Designing a minibinder against a Kingella ArsR/SmtB family transcription factor

This site mixes acidic side chains, serines and an arginine with nonpolar and aromatic groups, spread over helix, strand and loop. How can a binder cover such a surface when burying a polar group costs it its water? The target is an ArsR/SmtB family transcription factor from Kingella, and the binder has 89 residues.

Target sequence: MNAPAAESRPFPPAAAPQDDSEHAAGLLKILSHPERLQLSRLLRESERSLDEMTALTGLSVGTVSKHLSRMRRFGMVDFVRYHSVLLYRLTSEPARRVLDALYPPPAAQTPSGSLKAKSAARIVRNKSRKT

Starting binder: SKAKKLIKELVKLFEEAKKLSKDPKRAAILKDFFVKFLKEAEKSKSKEEKLFYAKRAKNRFKSVLGKNLNSKIYKKFKKALKKFKKAIQ

Predicted starting complex, target first:
Amino acid sequence: MNAPAAESRPFPPAAAPQDDSEHAAGLLKILSHPERLQLSRLLRESERSLDEMTALTGLSVGTVSKHLSRMRRFGMVDFVRYHSVLLYRLTSEPARRVLDALYPPPAAQTPSGSLKAKSAARIVRNKSRKT
Amino acid sequence: SKAKKLIKELVKLFEEAKKLSKDPKRAAILKDFFVKFLKEAEKSKSKEEKLFYAKRAKNRFKSVLGKNLNSKIYKKFKKALKKFKKAIQ
Repeated sequence: MNAPAAESRPFPPAAAPQDDSEHAAGLLKILSHPERLQLSRLLRESERSLDEMTALTGLSVGTVSKHLSRMRRFGMVDFVRYHSVLLYRLTSEPARRVLDALYPPPAAQTPSGSLKAKSAARIVRNKSRKT
Repeated sequence: SKAKKLIKELVKLFEEAKKLSKDPKRAAILKDFFVKFLKEAEKSKSKEEKLFYAKRAKNRFKSVLGKNLNSKIYKKFKKALKKFKKAIQ
């Protein structure tokens, strides 16, 4: 009868969790650069051409292009070509979640409209408890 | 034309949205791309191209509004954009 509970403890496969940590660290390293963070925020808002990003950031085309190339090699952005227009997009969901934590998106969406009677009632009850 | 009239209306709405912006230089840049995409949508030949460029313009309007997407201006914009998309079909 073997020792099934311990099962030889296949601890050698711990590399997979470290691979996840290495990818996450790489993602954070890319986002930690102020200019790449700025570009990531622009691309979270909308797909954009190189020209639009250089205009919006004031960075040189060479600088923006180098940042986008690094972000693309990591798999954080891609682009689509439509006729003569090339538009970059933010494709990394983990990057979006980090950006949402640092720069919460506007709470302006109203997905339910007038069905908010219940939500409005909860909001009214909660406002007096905080301070 | 009807499409050109609607472009003028959409630009007026963009100017109203710009007044809510804290960054007038950014808003001016977004306006340039907004107008460019509306004109590309108007002159495009296929329905798919028209919708592609109209969506690009909509995204610049959303960008200039930022946190103000619940605004009356955004509701007016969506109505006017729908009319514009119909007019250029």

All structures and effects of swaps here are computed, not measured. Every swap is in the binder, and each variant is compared with the reference, the best design so far.

Variant 1. On the binder's second helix, I29 rests against the target's A55 and L56, and F33 against its D51 and E52. How would you describe the impact of I29L and F33R on binding? Result: strongly negative, by prediction. No reliable pose emerges. Arginine might seem suited to two acids, but it gives up a flat ring that may matter more for packing.

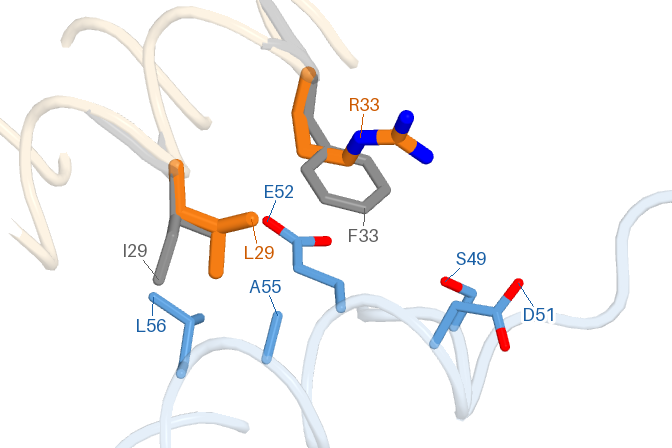
I29L and F33R overlaid on the earlier pose near target D51, E52, A55 and L56, with old side chains gray, new ones orange and target residues blue. Only one of the repeated predictions is pictured each time, with dashes for its possible hydrogen bonds; the text goes by what most predictions agree on, which may be fewer bonds.

Variant 2. Binder F33 covers the target's D51 and E52, while S63, on the third helix, hydrogen-bonds to its E45 and R48. Might a variant with F33R and S63K bind more poorly? Result: yes, much poorer binding is expected. The binder cannot be placed with confidence. Lysine could be repelled by target R48, though F33R may be enough to explain the loss.

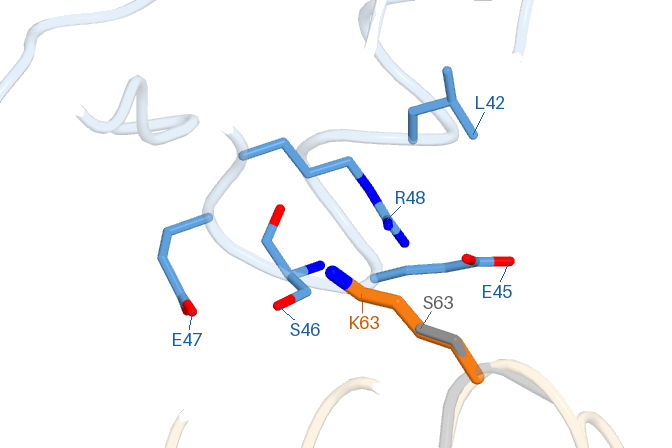
S63K overlaid on the earlier pose near target E45 and R48.

Variant 3. F33R now comes with R56K and N59Q. Binder F33 lies on the target's acidic pair; R56 forms a salt bridge, and N59 a hydrogen bond, with target E47. How would you characterise the outcome? Result: severely impaired predicted binding, with an uncertain pose. The two added swaps are conservative, so suspicion falls on the recurring F33R, although it is never tested alone.

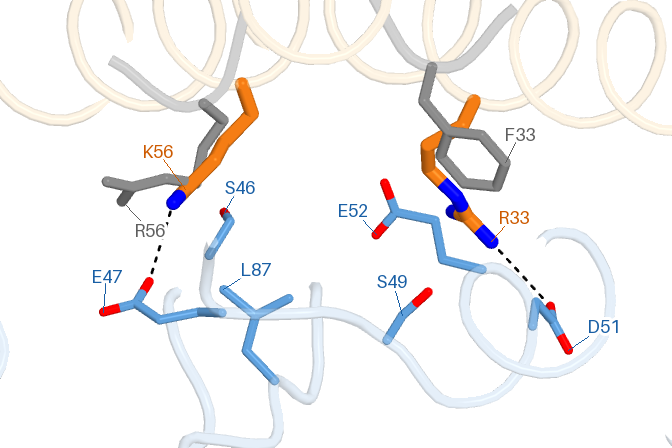
F33R and R56K with target E47, D51 and E52.

Variant 4. I29Y enlarges the binder residue touching target A55 and L56, and F33N shrinks the one touching D51 and E52. Do these swaps weaken the interaction? Result: yes, it is predicted to weaken greatly. No dependable pose is found. Tyrosine may crowd the target's helix, while the small, polar asparagine probably covers less of it.

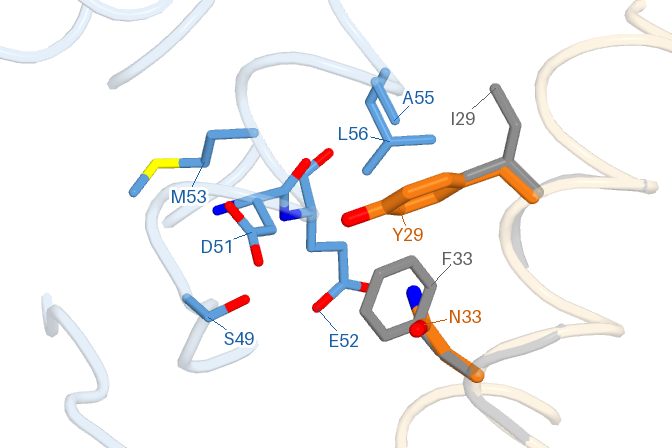
I29Y and F33N overlaid on the earlier pose near target D51, E52, A55 and L56.

Variant 5. Binder F52 lies against target Y82 and L87. Binder R60 forms salt bridges with target E47 and E52 and hydrogen-bonds to the E47 backbone; N70, in a loop, has no lasting contact. What impact do F52L, R60L and N70D have? Result: very negative, most likely. The pose is unresolved. Leucine cannot make arginine's polar bonds, and losing the aromatic ring may add to the cost.

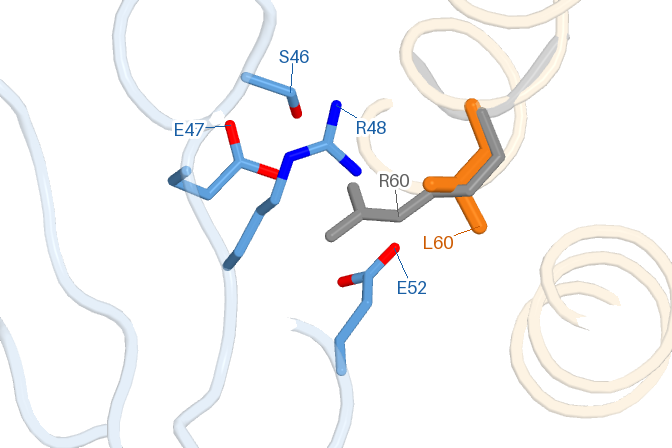
R60L overlaid on the earlier pose near target E47 and E52.

Variant 6. Binder I29 and F33 still sit on the target's helix from D51 to L56, while E40, farther along the second helix, makes no steady contact. Might I29V, F33M and E40F give poorer binding? Result: no; this variant should bind better, and it becomes the reference. In a different pose, V29 meets target D51, E52 and A55, M33 meets E52 and V85, and F40 reaches H83 and V85. The gain plausibly reflects a longer nonpolar face, but no single swap can be credited.

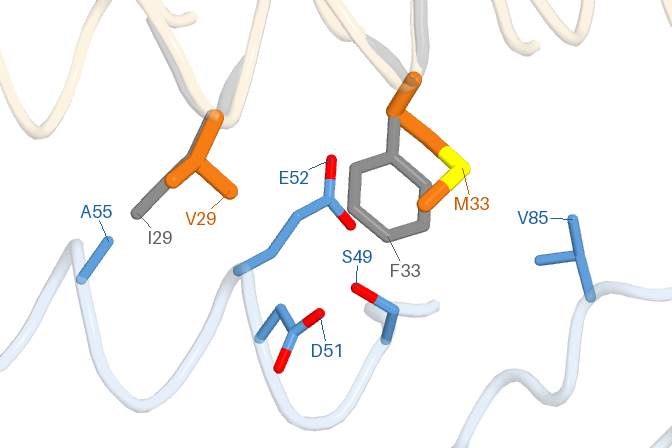
F33M and I29V near target D51, E52, A55 and V85, with the old binder overlaid on the new pose.

Variant 7. Binder V29 touches target D51, E52 and A55, and K43 has no regular partner. Binder R60 now bonds to target S46, the E47 backbone and E52. How would you characterise V29A, K43E and R60H together? Result: heavily impaired binding is predicted, without a trustworthy pose. Alanine offers less packing surface, and histidine, shorter and mostly neutral, probably cannot sustain arginine's network.

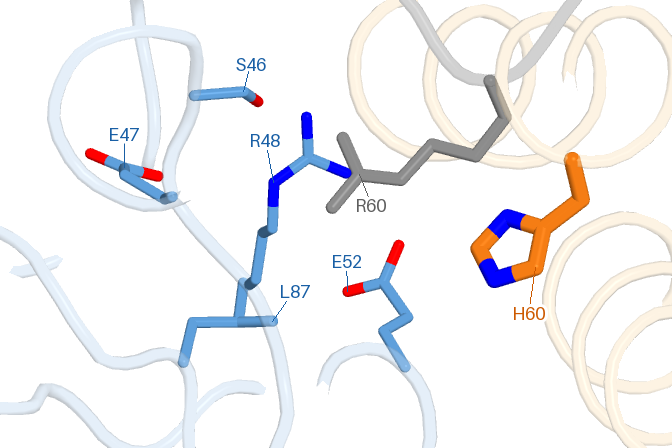
R60H with target S46, E47 and E52.

Variant 8. Binder F37 contacts target L87, F40 contacts H83 and V85, and E49 no longer holds a partner. Do F37I, F40I and E49M weaken the interaction? Result: yes, sharply, in the prediction. The binder finds no convincing placement. Isoleucine is hydrophobic too, so the reach and flat shape of the rings may be what this patch needs.

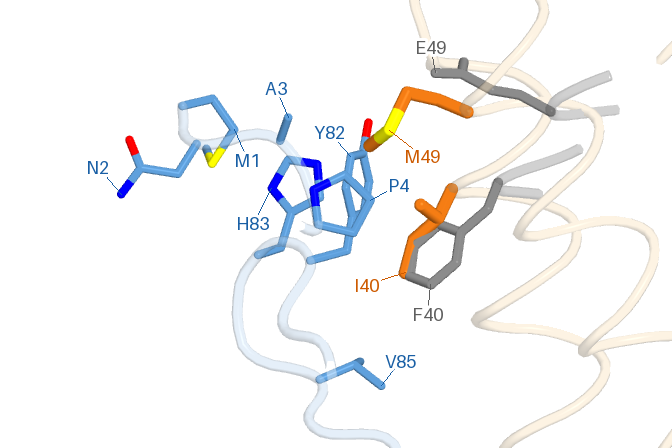
F40I and E49M with target Y82, H83 and V85.

Variant 9. Binder F52 leans on target Y82, whereas N70 has no steady contact. How would you describe the impact of F52I and N70Y? Result: most likely very negative. The pose shifts, and binder I52 only grazes target Y82, which F40 now touches. Y70 finds no partner. Lost packing between aromatic rings is the likelier cause, though it is not isolated.

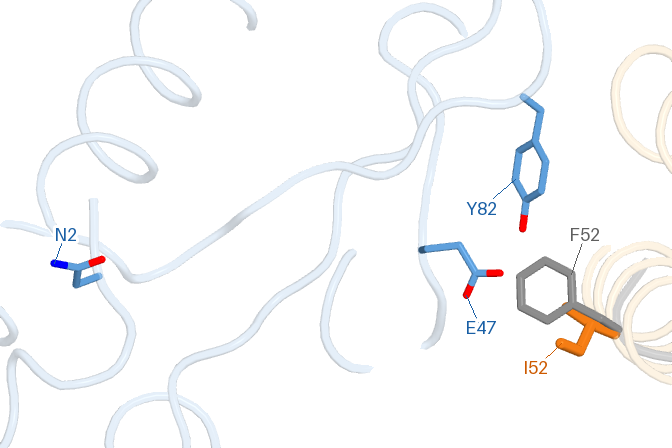
F52I with target E47 and Y82.

Variant 10. Binder F37 sits against target L87; K55 and K62, on the third helix, make no persistent contacts. Might F37D, K55R and K62Y lead to poorer binding? Result: yes, far poorer binding is expected. No pose is well supported. Aspartate would put a charge against leucine, which can offer nothing in return for the water it displaces.

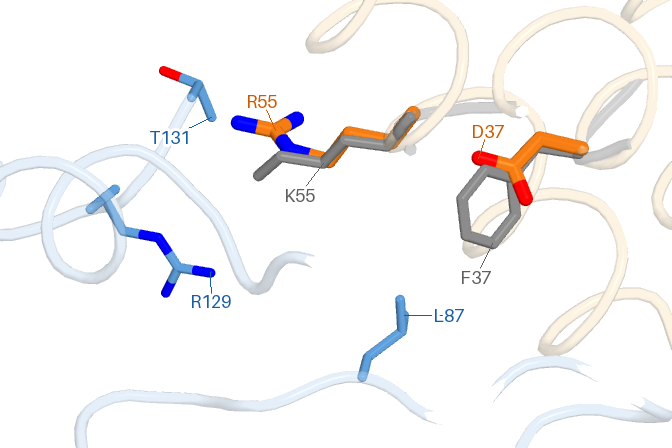
K55R and F37D overlaid on the earlier pose, with target L87, R129 and T131.

Variant 11. Binder L30 just brushes target R48, E52 and L56, and F37 covers L87. How would you characterise the outcome of L30I and F37Q? Result: greatly impaired modelled binding, with the pose left in doubt. Position 37 has now fared poorly with nonpolar, charged and neutral polar replacements. That suggests a need for the ring, although other swaps accompany each.

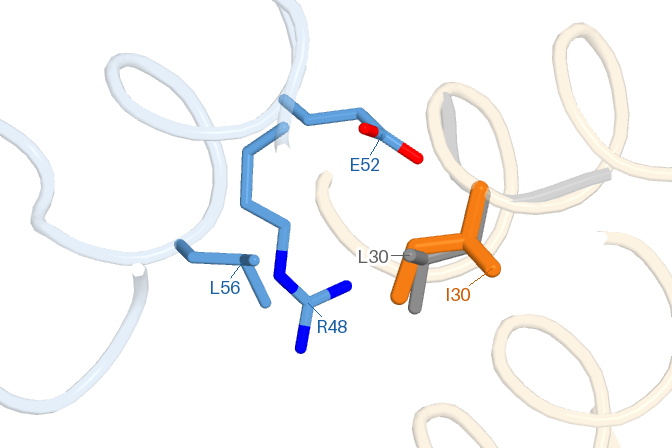
L30I overlaid on the earlier pose near target R48, E52 and L56.

Variant 12. Binder V29 nestles against target D51, E52 and A55, while K43 has no stable contact. Do V29R and K43S weaken the interaction? Result: yes, a large weakening is predicted. Binder R29 touches only target A55 and forms no salt bridge, and S43 gains nothing. A compact side chain seems to fit here better than a long one of complementary charge.

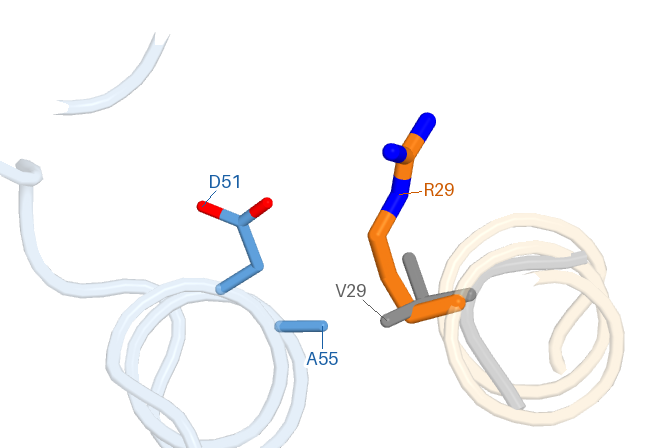
V29R near target D51 and A55, with the old binder overlaid on the new pose.

Variant 13. Binder M33 spans target E52 and V85, F40 lies on H83 and V85, and K62 has no fixed partner. What impact do M33Y, F40S and K62N have? Result: negative, most likely. The pose changes. Y33 touches target E52 and hydrogen-bonds to its backbone but loses V85, while S40 and N62 make no steady contact. One new hydrogen bond apparently cannot repay the lost packing.

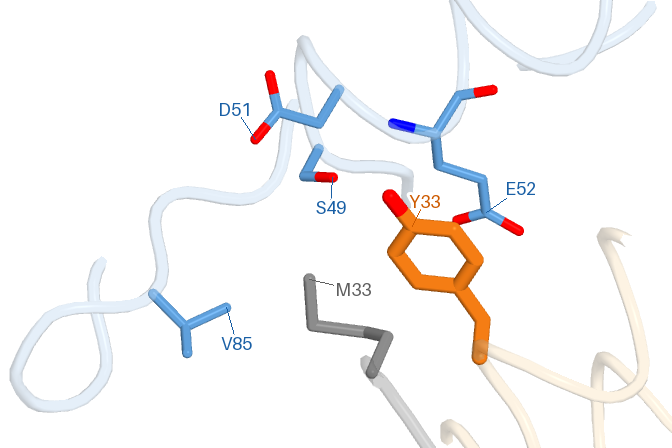
M33Y with target E52 and V85.

Variant 14. Binder R26, on the second helix, rests on target L56, and S63 hydrogen-bonds to target R48. Might the variant with R26V and S63T bind more poorly? Result: no; better binding is expected, and this becomes the reference. V26 settles against target A55. T63 keeps the hydrogen bond and also touches target L56, presumably through its added methyl. Both swaps bring small nonpolar groups to a nonpolar patch, and either could account for the gain.

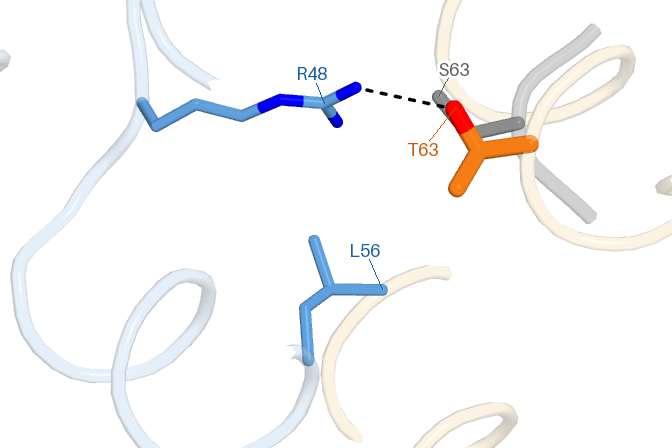
S63T with target R48 and L56.

Variant 15. Binder R56 forms a salt bridge with target E47, and R60 bonds to S46, the E47 backbone and E52. How would you characterise the outcome of R56S and R60H? Result: severely impaired predicted binding, with no credible pose. Both salt bridges are given up at once. R60H also appears in variant 7, which makes it the stronger suspect.

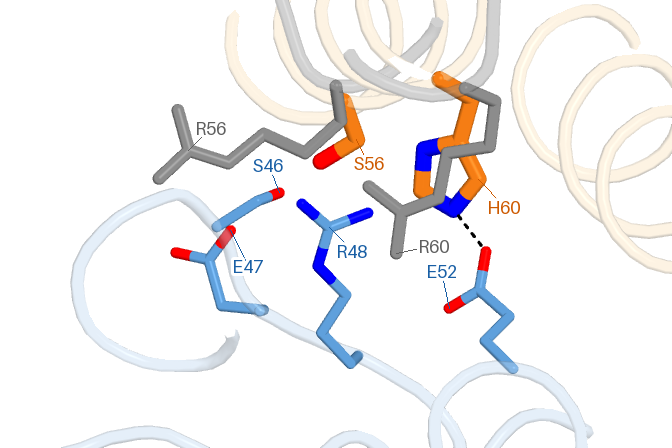
R60H and R56S with target S46, E47 and E52.

Variant 16. Binder L30 skims target R48 and E52, F52 touches Y82, and R60 links S46, E47 and E52. Do L30S, F52A and R60K weaken the interaction? Result: yes, it is modelled as far weaker, and no firm pose appears. Lysine keeps the charge but lacks arginine's broad array of hydrogen-bond donors. The two truncations could equally be responsible, by removing packing.

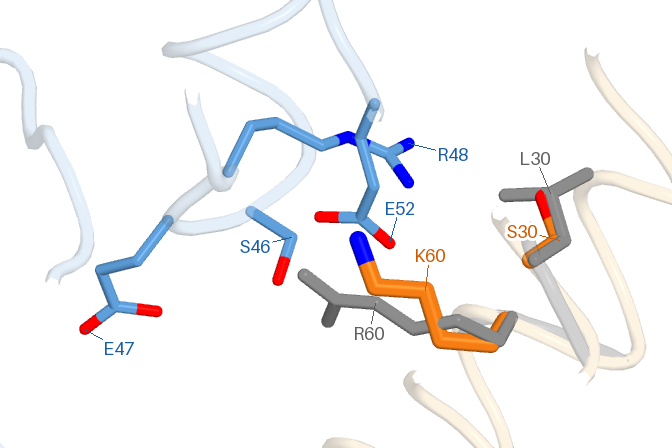
R60K and L30S overlaid on the earlier pose near target R48, E47 and E52.

Variant 17. Binder R56 pairs with target E47, and V64, on the same helix, has no steady target contact. How would you describe the impact of R56Q and V64L on binding? Result: positive, most likely, and both swaps are kept. The pose shifts: Q56 only brushes target S46, E47 and L87, L64 still lacks a partner, and binder F37 gains target V85. The salt bridge appears dispensable, but the contacts do not fully explain the improvement.

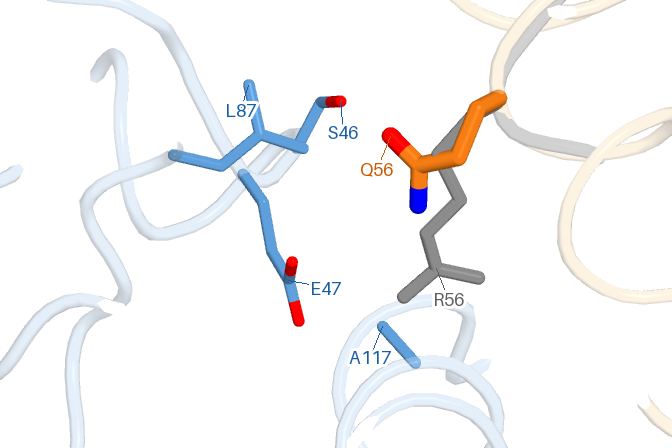
R56Q near target S46, E47 and L87, with the old binder overlaid on the new pose.

Variant 17 is the best design overall, carrying R26V, I29V, F33M, E40F, R56Q, S63T and V64L. Its interface is confidently modelled, and it is predicted to bind far better than the start.

Final binder: SKAKKLIKELVKLFEEAKKLSKDPKVAAVLKDMFVKFLKFAEKSKSKEEKLFYAKQAKNRFKTLLGKNLNSKIYKKFKKALKKFKKAIQ

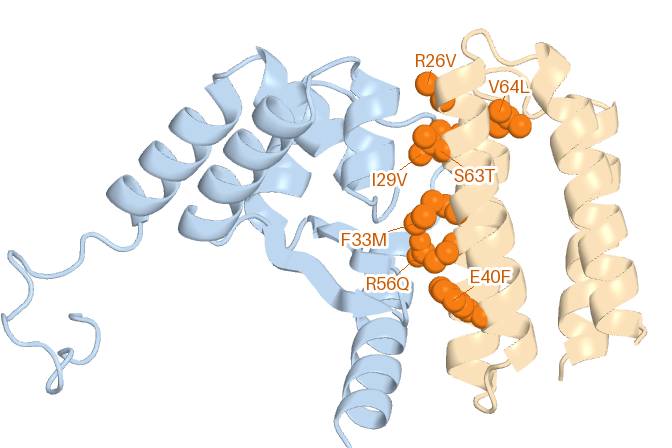
The whole final complex, with the target pale blue, the binder pale orange and side chains that differ from the start as orange spheres.

What does this target want? With the caution that swaps were always tested in groups, the predictions favor a long nonpolar face on the binder's second helix. Compact valines at 26 and 29 cover the target's helix around A55, and flexible M33 spans target S49, E52 and V85. Phenylalanines at 37 and 40 cover target H83, V85 and L87. On the binder's third helix, aromatic F52 and Y53 meet target Y82.

They also favor a few well-placed polar groups. Binder R60 bonds to target S46, the E47 backbone and E52, despite the like charge of R48 nearby. Binder N59 hydrogen-bonds to target S46, and T63 combines a bond to R48 with packing on L56. Position 56 can be neutral.

The predictions discourage replacing R60, giving up the rings at binder positions 37, 40 and 52, and putting arginine at 29 or 33 merely because the target has acids nearby.